Designing a minibinder against an archaeal CHAD domain

A glutamate stands among the alanines, leucines and isoleucines of a largely helical site on the target, a CHAD domain-containing protein from Archaea. Facing it is a 75-residue minibinder. Every structure and outcome here is a computational prediction, and none comes from an experiment.

Target sequence: MPPVRKLLEKVKARFAKRKSAKKERVLGKIRKLKDELRGLNVNIAFYENAIDELASALEISKGAKTTMAITLQRKDLERRLKDSRSALSSFKTRRNEILRSIGEKSLGYS

Starting binder: MSKKEKEIKKLKKEIRKLMRKLLKNAKGDEDKIEKIFAELRKMLKVLFSGGGDLDKIIKDLKKIKKKLEKMLAKQ

The two are predicted to dock like this:
């Protein structure tokens, strides 16, 4: 076998090894993003349901004659609803970022 | 939707209807209003427990419903 041909085979093998290693790193990153996405979807589902239940509870509370005790309980429900909507918005924003990142990495290497 | 999820949805609707009726009948009676809100807080706690045990949720909602029905019968 000519020395040039043997050198070319060695270079080709080294390039193939580097390409395979890069692919594994990208797939690992995608897997980690998909794991985070799964956790986000659980949180999103929880807060969507919590918002529905808190809104229903607040609507029920409006049917009571206003007293100091009811005013305090309505304010607590309103605060919990505001906090839940804020949390949901943050989780949805992060989900969109993750979905975009997965798409970009997948188009590049899959 | 599962049979148990449909039953939970039905129980939630019935409980809300009972609470609205009880609050209307209570008018300005703070003791009655607080008892009704105690059951509302129990319902939220049951629904937010997150355990996924639909049988336990159904059992707990039925207890709340029965207590509200008993309260309504006294008014």
């Amino acid at each position: 076998m000519p020395p040039v041909r043997k050198l070319l085979e060695k270079v080709k093998a080294r390039f193939a090894k580097r390409k395979s290693a890069k692919k594994e790193r990208v797939l690992g990153k995608i897997r980690k993003l998909k794991d985070e996405l799964r956790g986000l979807n659980v949180n999103i589902a929880f807060y969507e349901n919590a918002i529905d239940e808190l809104a229903s509870a607040l609507e029920i509370s409006k049917g009571a004659k206003t007293t100091m005790a009811i005013t305090l309980q309505r304010k607590d429900l309103e605060r919990r609803l505001k906090d839940s909507r804020s949390a949901l918005s943050s989780f949805k924003t992060r989900r969109n970022e993750i979905l975009r990142s997965i798409g970009e990495k997948s188009l590049g290497y899959s | 939707m599962s049979k148990k999820e449909k039953e939970i949805k039905k129980l939630k609707k019935e409980i809300r209807k009972l609470m609205r009726k009880l609050l209307k009948n209570a008018k300005g009676d703070e003791d009655k209003i607080e008892k009704i809100f105690a059951e509302l807080r129990k319902m939220l706690k049951v629904l937010f427990s997150g355990g996924g045990d639909l049988d336990k949720i159904i059992k707990d909602l039925k207890k709340i419903k029965k207590k509200l029905e008993k309260m309504l019968a006294k008014q």

That glutamate, target E53, forms salt bridges with K12 and R16 on the binder's first helix, while the second helix runs along the target from A50 to Q73. Each step edits the binder and is compared with the incumbent, the best design so far.

1. Q: Binder L23 rests against target I60 and A64, and binder F37 against S61, I70 and Q73. What do L23F and F37S do together? A: Predicted binding is sharply reduced, and the starting design remains the incumbent. No reliable binding arrangement emerges. Serine gives up a broad nonpolar surface, which may be the cost, but the edits cannot be judged separately.

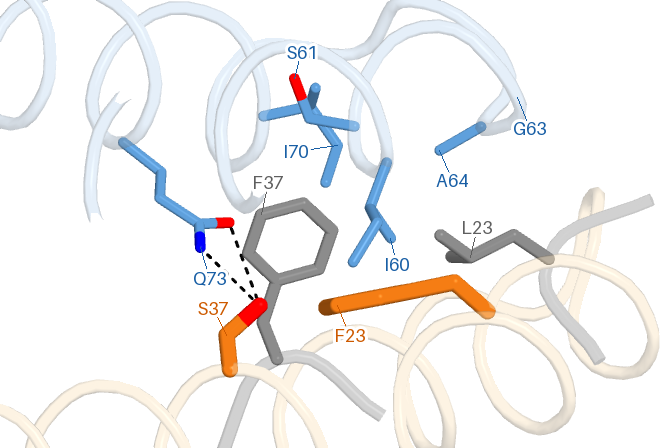
F37S and L23F near target I60, S61, A64, I70 and Q73, with old side chains gray, new ones orange and target residues blue. Throughout, dashed lines are the polar contacts of just the one model drawn; the discussion ignores those that don't recur across predictions.

2. Q: Binder I33 lies against target I70, as does F37. How do I33T and F37Y fare? A: The pair scores far below the incumbent and is dropped. The binder's placement becomes uncertain. Each edit brings a hydroxyl toward a nonpolar patch, where it may lack a partner to replace water.

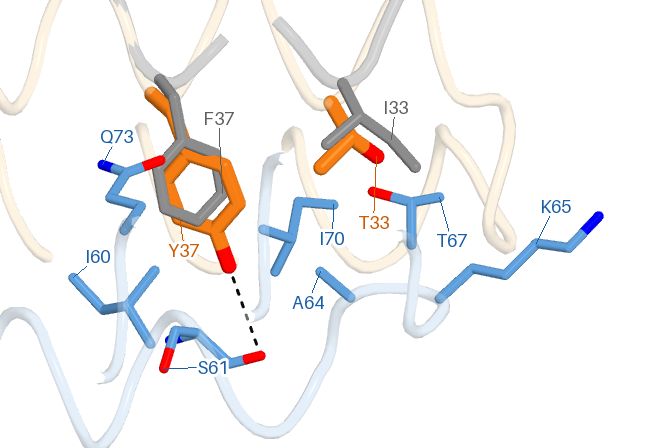
F37Y and I33T beside target S61, T67, I70 and Q73.

3. Q: Binder L44 touches target E53 and A57, and binder F48 covers A50, E53 and L54. What follows from L44K with F48L? A: The calculation strongly disfavors the pair and finds no dependable pose. Although lysine could pair with E53, burying its charge near A57 is probably costly. The smaller side chain at 48 may also contribute.

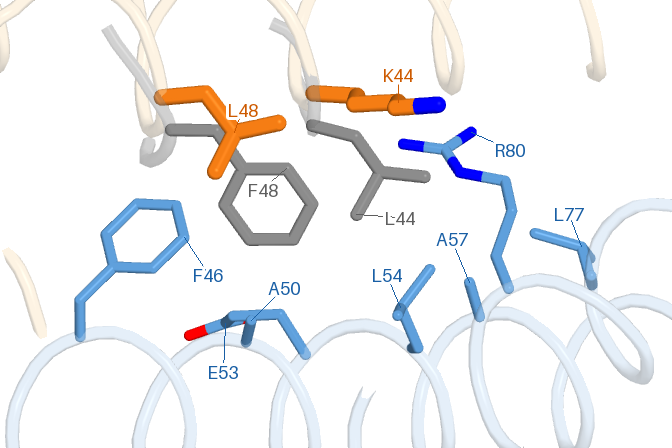
F48L and L44K laid onto the earlier design's pose, near target A50, E53, L54 and A57.

4. Q: Binder L47 leans on target E53. What happens with L47V? A: Predicted binding is reduced, so leucine stays. Valine still touches E53, and binder F48 even gains contact with target R80, so the contacts do not explain the loss. Valine's weaker preference for helices is one possibility.

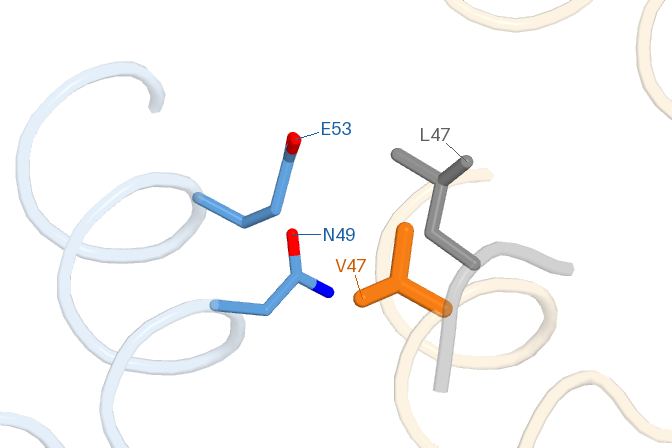
L47V with target N49 and E53.

5. Q: Binder R20 lies across target I60, and L44 meets E53 and A57. What about R20V with L44Q? A: Together they are predicted to destabilize the complex severely and are discarded. The model cannot place the binder with confidence. A polar amide may suit the surface at A57 poorly, though the valine's share is unknown.

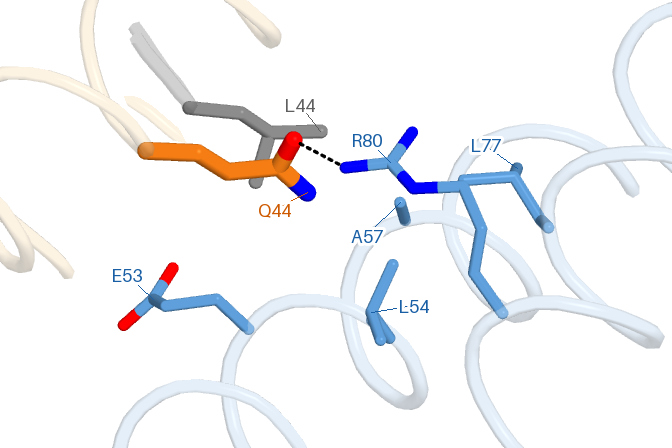
L44Q among target E53, L54, A57, L77 and R80.

6. Q: Binder F48 sits on target A50, E53 and L54. What does F48Y do alone? A: It is predicted to be highly damaging, and phenylalanine is kept. No trustworthy pose remains. Since the only addition is a hydroxyl, the ring's tip probably occupies a spot too tight or too nonpolar for it.

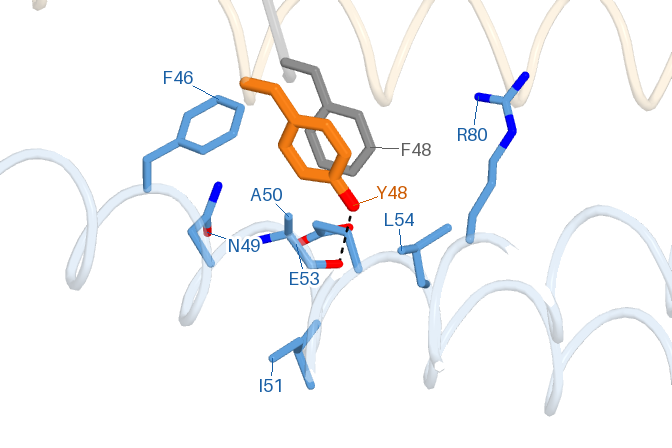
F48Y near target F46, A50, E53 and L54.

7. Q: Binder R16 makes a salt bridge with target E53 and touches S56 and I60. How does R16K compare? A: Predicted binding is essentially unchanged, and the incumbent stands. Lysine preserves the salt bridge and the I60 contact, and hydrogen-bonds to S56. Either long, positive side chain seems able to serve here.

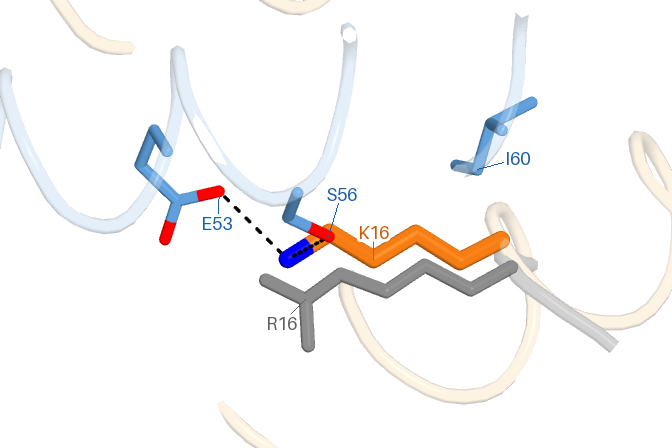
R16K with target E53, S56 and I60.

8. Q: Binder E30 touches target T67. What is the effect of E30Q? A: The variant scores far below the incumbent and is set aside, with no convincing pose. Glutamine has a similar shape but no charge, so the carboxylate may matter. The T67 contact alone does not account for so large a loss.

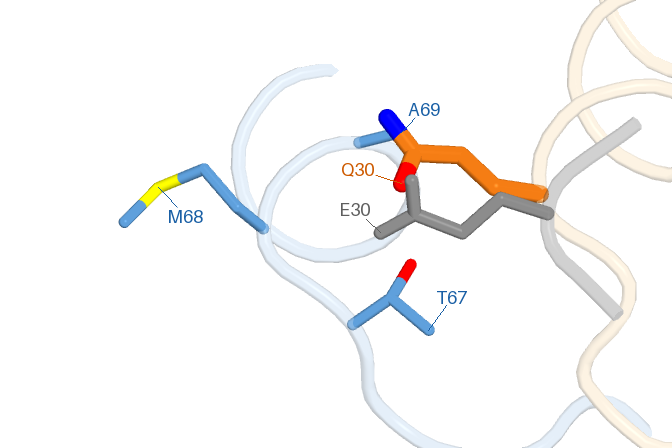
E30Q beside target T67, M68 and A69.

9. Q: Binder L23 contacts target I60 and A64, while binder R41 hydrogen-bonds to Q73. What do L23Y and R41N bring? A: Predicted binding is improved, and this variant becomes the incumbent. Y23 keeps leucine's contacts, extends to S61 and I70, and hydrogen-bonds to Q73, while N41 hydrogen-bonds to target R80. Binder E30 gains a hydrogen bond to the target's A69 backbone, and the binder's I33 backbone gains one to Q73. Binder F37 lets go of S61 and I70, and L44 of A57. Tyrosine plausibly suits a nonpolar patch with a polar rim, and removing arginine may ease repulsion from R80, but neither edit can claim the credit alone.

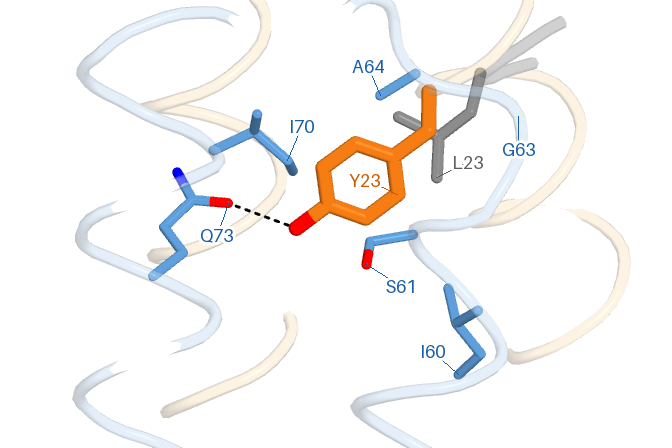
L23Y amid target I60, S61, A64, I70 and Q73.

10. Q: In the new incumbent, binder R20 touches target I60 and forms a salt bridge with E59. Where does R20I lead? A: The edit is predicted to be advantageous and is carried forward. I20 gives up the salt bridge and stays against I60, while the backbone of binder L47 gains a hydrogen bond to target N49. A compact nonpolar partner for I60 seems worth more than a charge pair that is probably exposed to water.

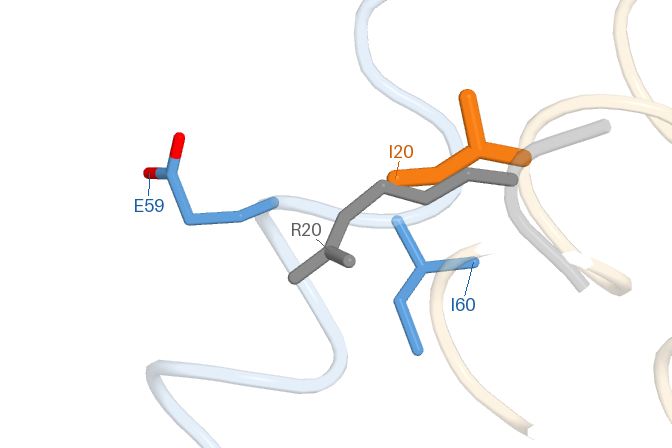
R20I next to target E59 and I60.

11. Q: Neither binder E39 nor M43 has a lasting contact with the target. What comes of E39L with M43F? A: The pair is strongly disfavored by the calculation and is not kept. The pose becomes unreliable. With no direct contact to lose, an effect on the binder's own fold is a reasonable guess.

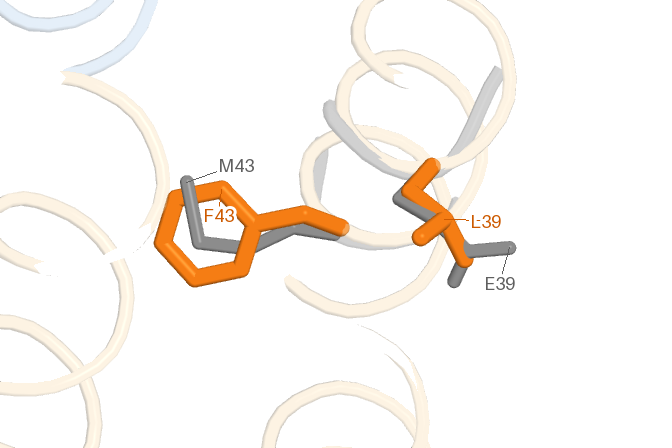
M43F and E39L laid onto the earlier design's pose, with no target residue close enough to draw.

12. Q: Binder M43 makes no regular target contact, so what does M43F do by itself? A: Predicted binding is greatly reduced, and methionine stays. F43 also makes no lasting contact, but binder M19 loses target I60 and the L47 hydrogen bond to N49 disappears, although E30 gains T67. The rigid ring may shift the binder's helices. This edit could suffice to explain step 11.

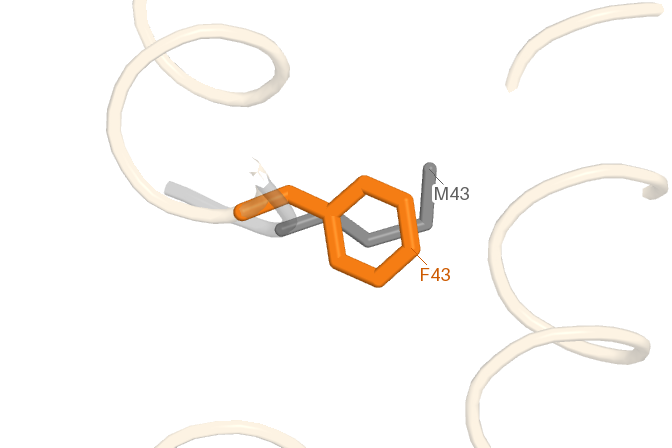
M43F, with no target residue near enough to be shown.

13. Q: Binder E30 now touches target A69 and hydrogen-bonds to its backbone, and F37 rests on Q73 and L77. How do E30V and F37V perform? A: They are predicted to destabilize the complex greatly, and the incumbent holds. No credible pose is found. Valine can neither make glutamate's side-chain hydrogen bond nor match phenylalanine's reach, and either loss could be responsible.

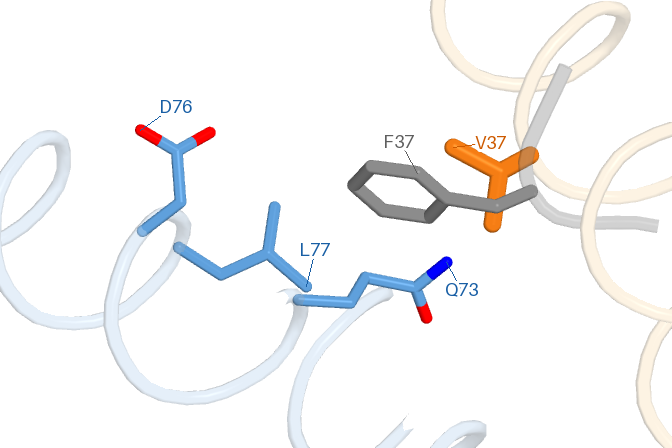
F37V facing target Q73, D76 and L77.

14. Q: Binder F48 contacts target F46, A50, E53 and L54. What does F48I change? A: It is predicted to be tolerated, with no clear gain, so F48 remains. I48 keeps F46, A50 and E53, while binder L44 picks up L54. Together with step 6, this suggests that nonpolar character matters more here than an aromatic ring. It also casts suspicion on L44K in step 3, without proving it.

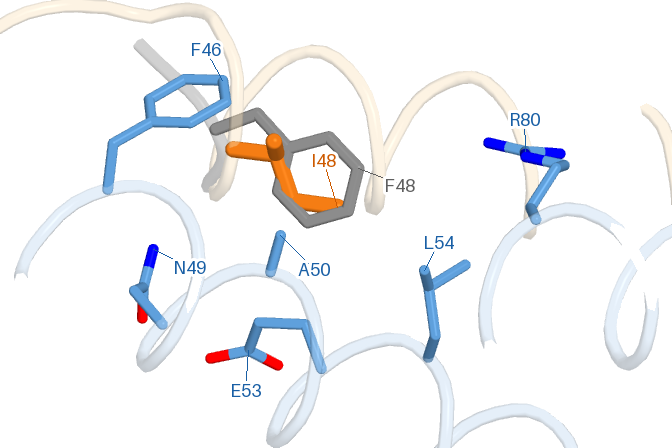
F48I near target F46, A50, E53 and L54.

15. Q: Binder G28, in a loop, only grazes target K65 and T67. What results from G28D? A: The variant scores about level with the incumbent and is not adopted. D28 forms a salt bridge with K65. Water may compete for these charges at the interface's edge, or losing glycine's flexibility may offset the gain.

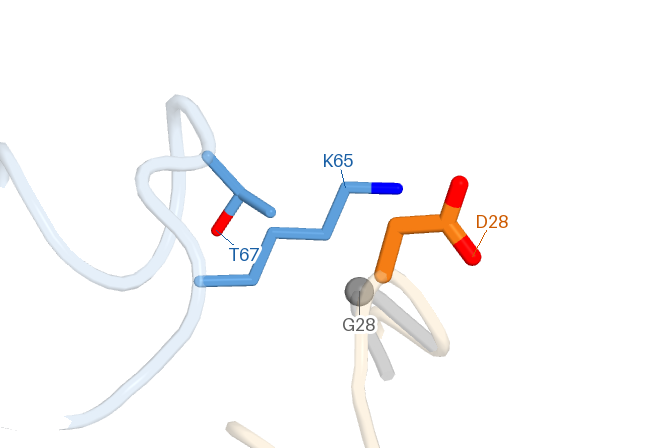
G28D with target K65 and T67.

16. Q: Binder K24 touches target G63. How does K24R fare? A: Predicted binding is about the same, and lysine is retained. R24 has no persistent target contact, so touching G63 probably contributes little.

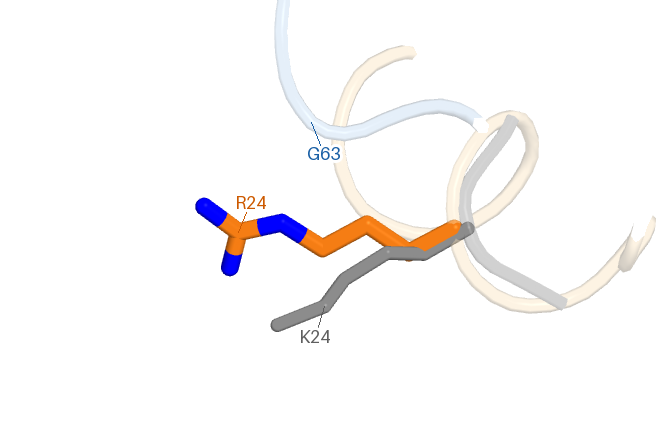
K24R near target G63.

17. Q: Binder L40 and L44 both sit against target A57, with L44 also on E53. What do L40M and L44I do? A: The pair is predicted to be very damaging and is rejected. The binder has no well-defined placement. Both replacements are nonpolar, so shape probably matters around A57, though which edit is responsible is unresolved.

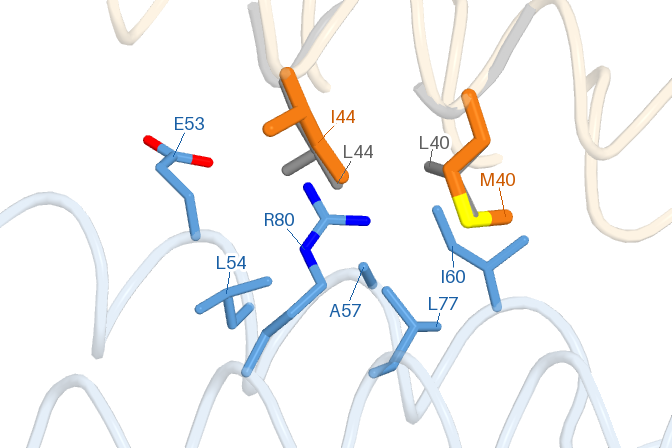
L44I and L40M laid onto the earlier design's pose, near target E53, L54, A57 and L77.

The best design is the incumbent from step 10, carrying R20I, L23Y and R41N. It scores far above the start, and its interface is predicted with confidence.

Final binder: MSKKEKEIKKLKKEIRKLMIKLYKNAKGDEDKIEKIFAELNKMLKVLFSGGGDLDKIIKDLKKIKKKLEKMLAKQ

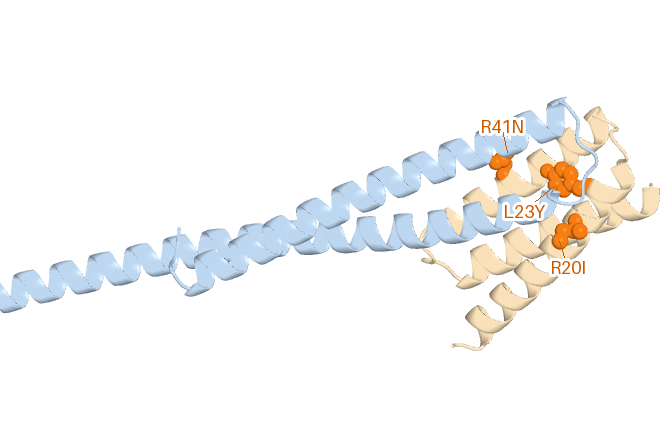
The final complex, with the target pale blue, the binder pale orange and side chains that differ from the start as orange spheres.

For this target, the predictions favor nonpolar cover along its helices, edged with polar partners. Target I60 is met by binder M19, I20 and Y23, with the tyrosine also reaching I70 and Q73. The patch around target F46, A50 and L54 accepts phenylalanine or isoleucine at binder 48. Binder I33, F37, L40 and L44 cover target I70, L77 and A57 and are best retained, although they were only edited in pairs. Among the polar partners, the favored design has K12 and a positive residue at 16 for target E53, E30 for the A69 backbone, and N41 for R80.

The calculations argue against tyrosine at binder 48, glutamine at 30, valine at 47 and phenylalanine at 43, even though position 43 lies off the interface. They show no benefit from an extra salt bridge to the target's loop residue K65.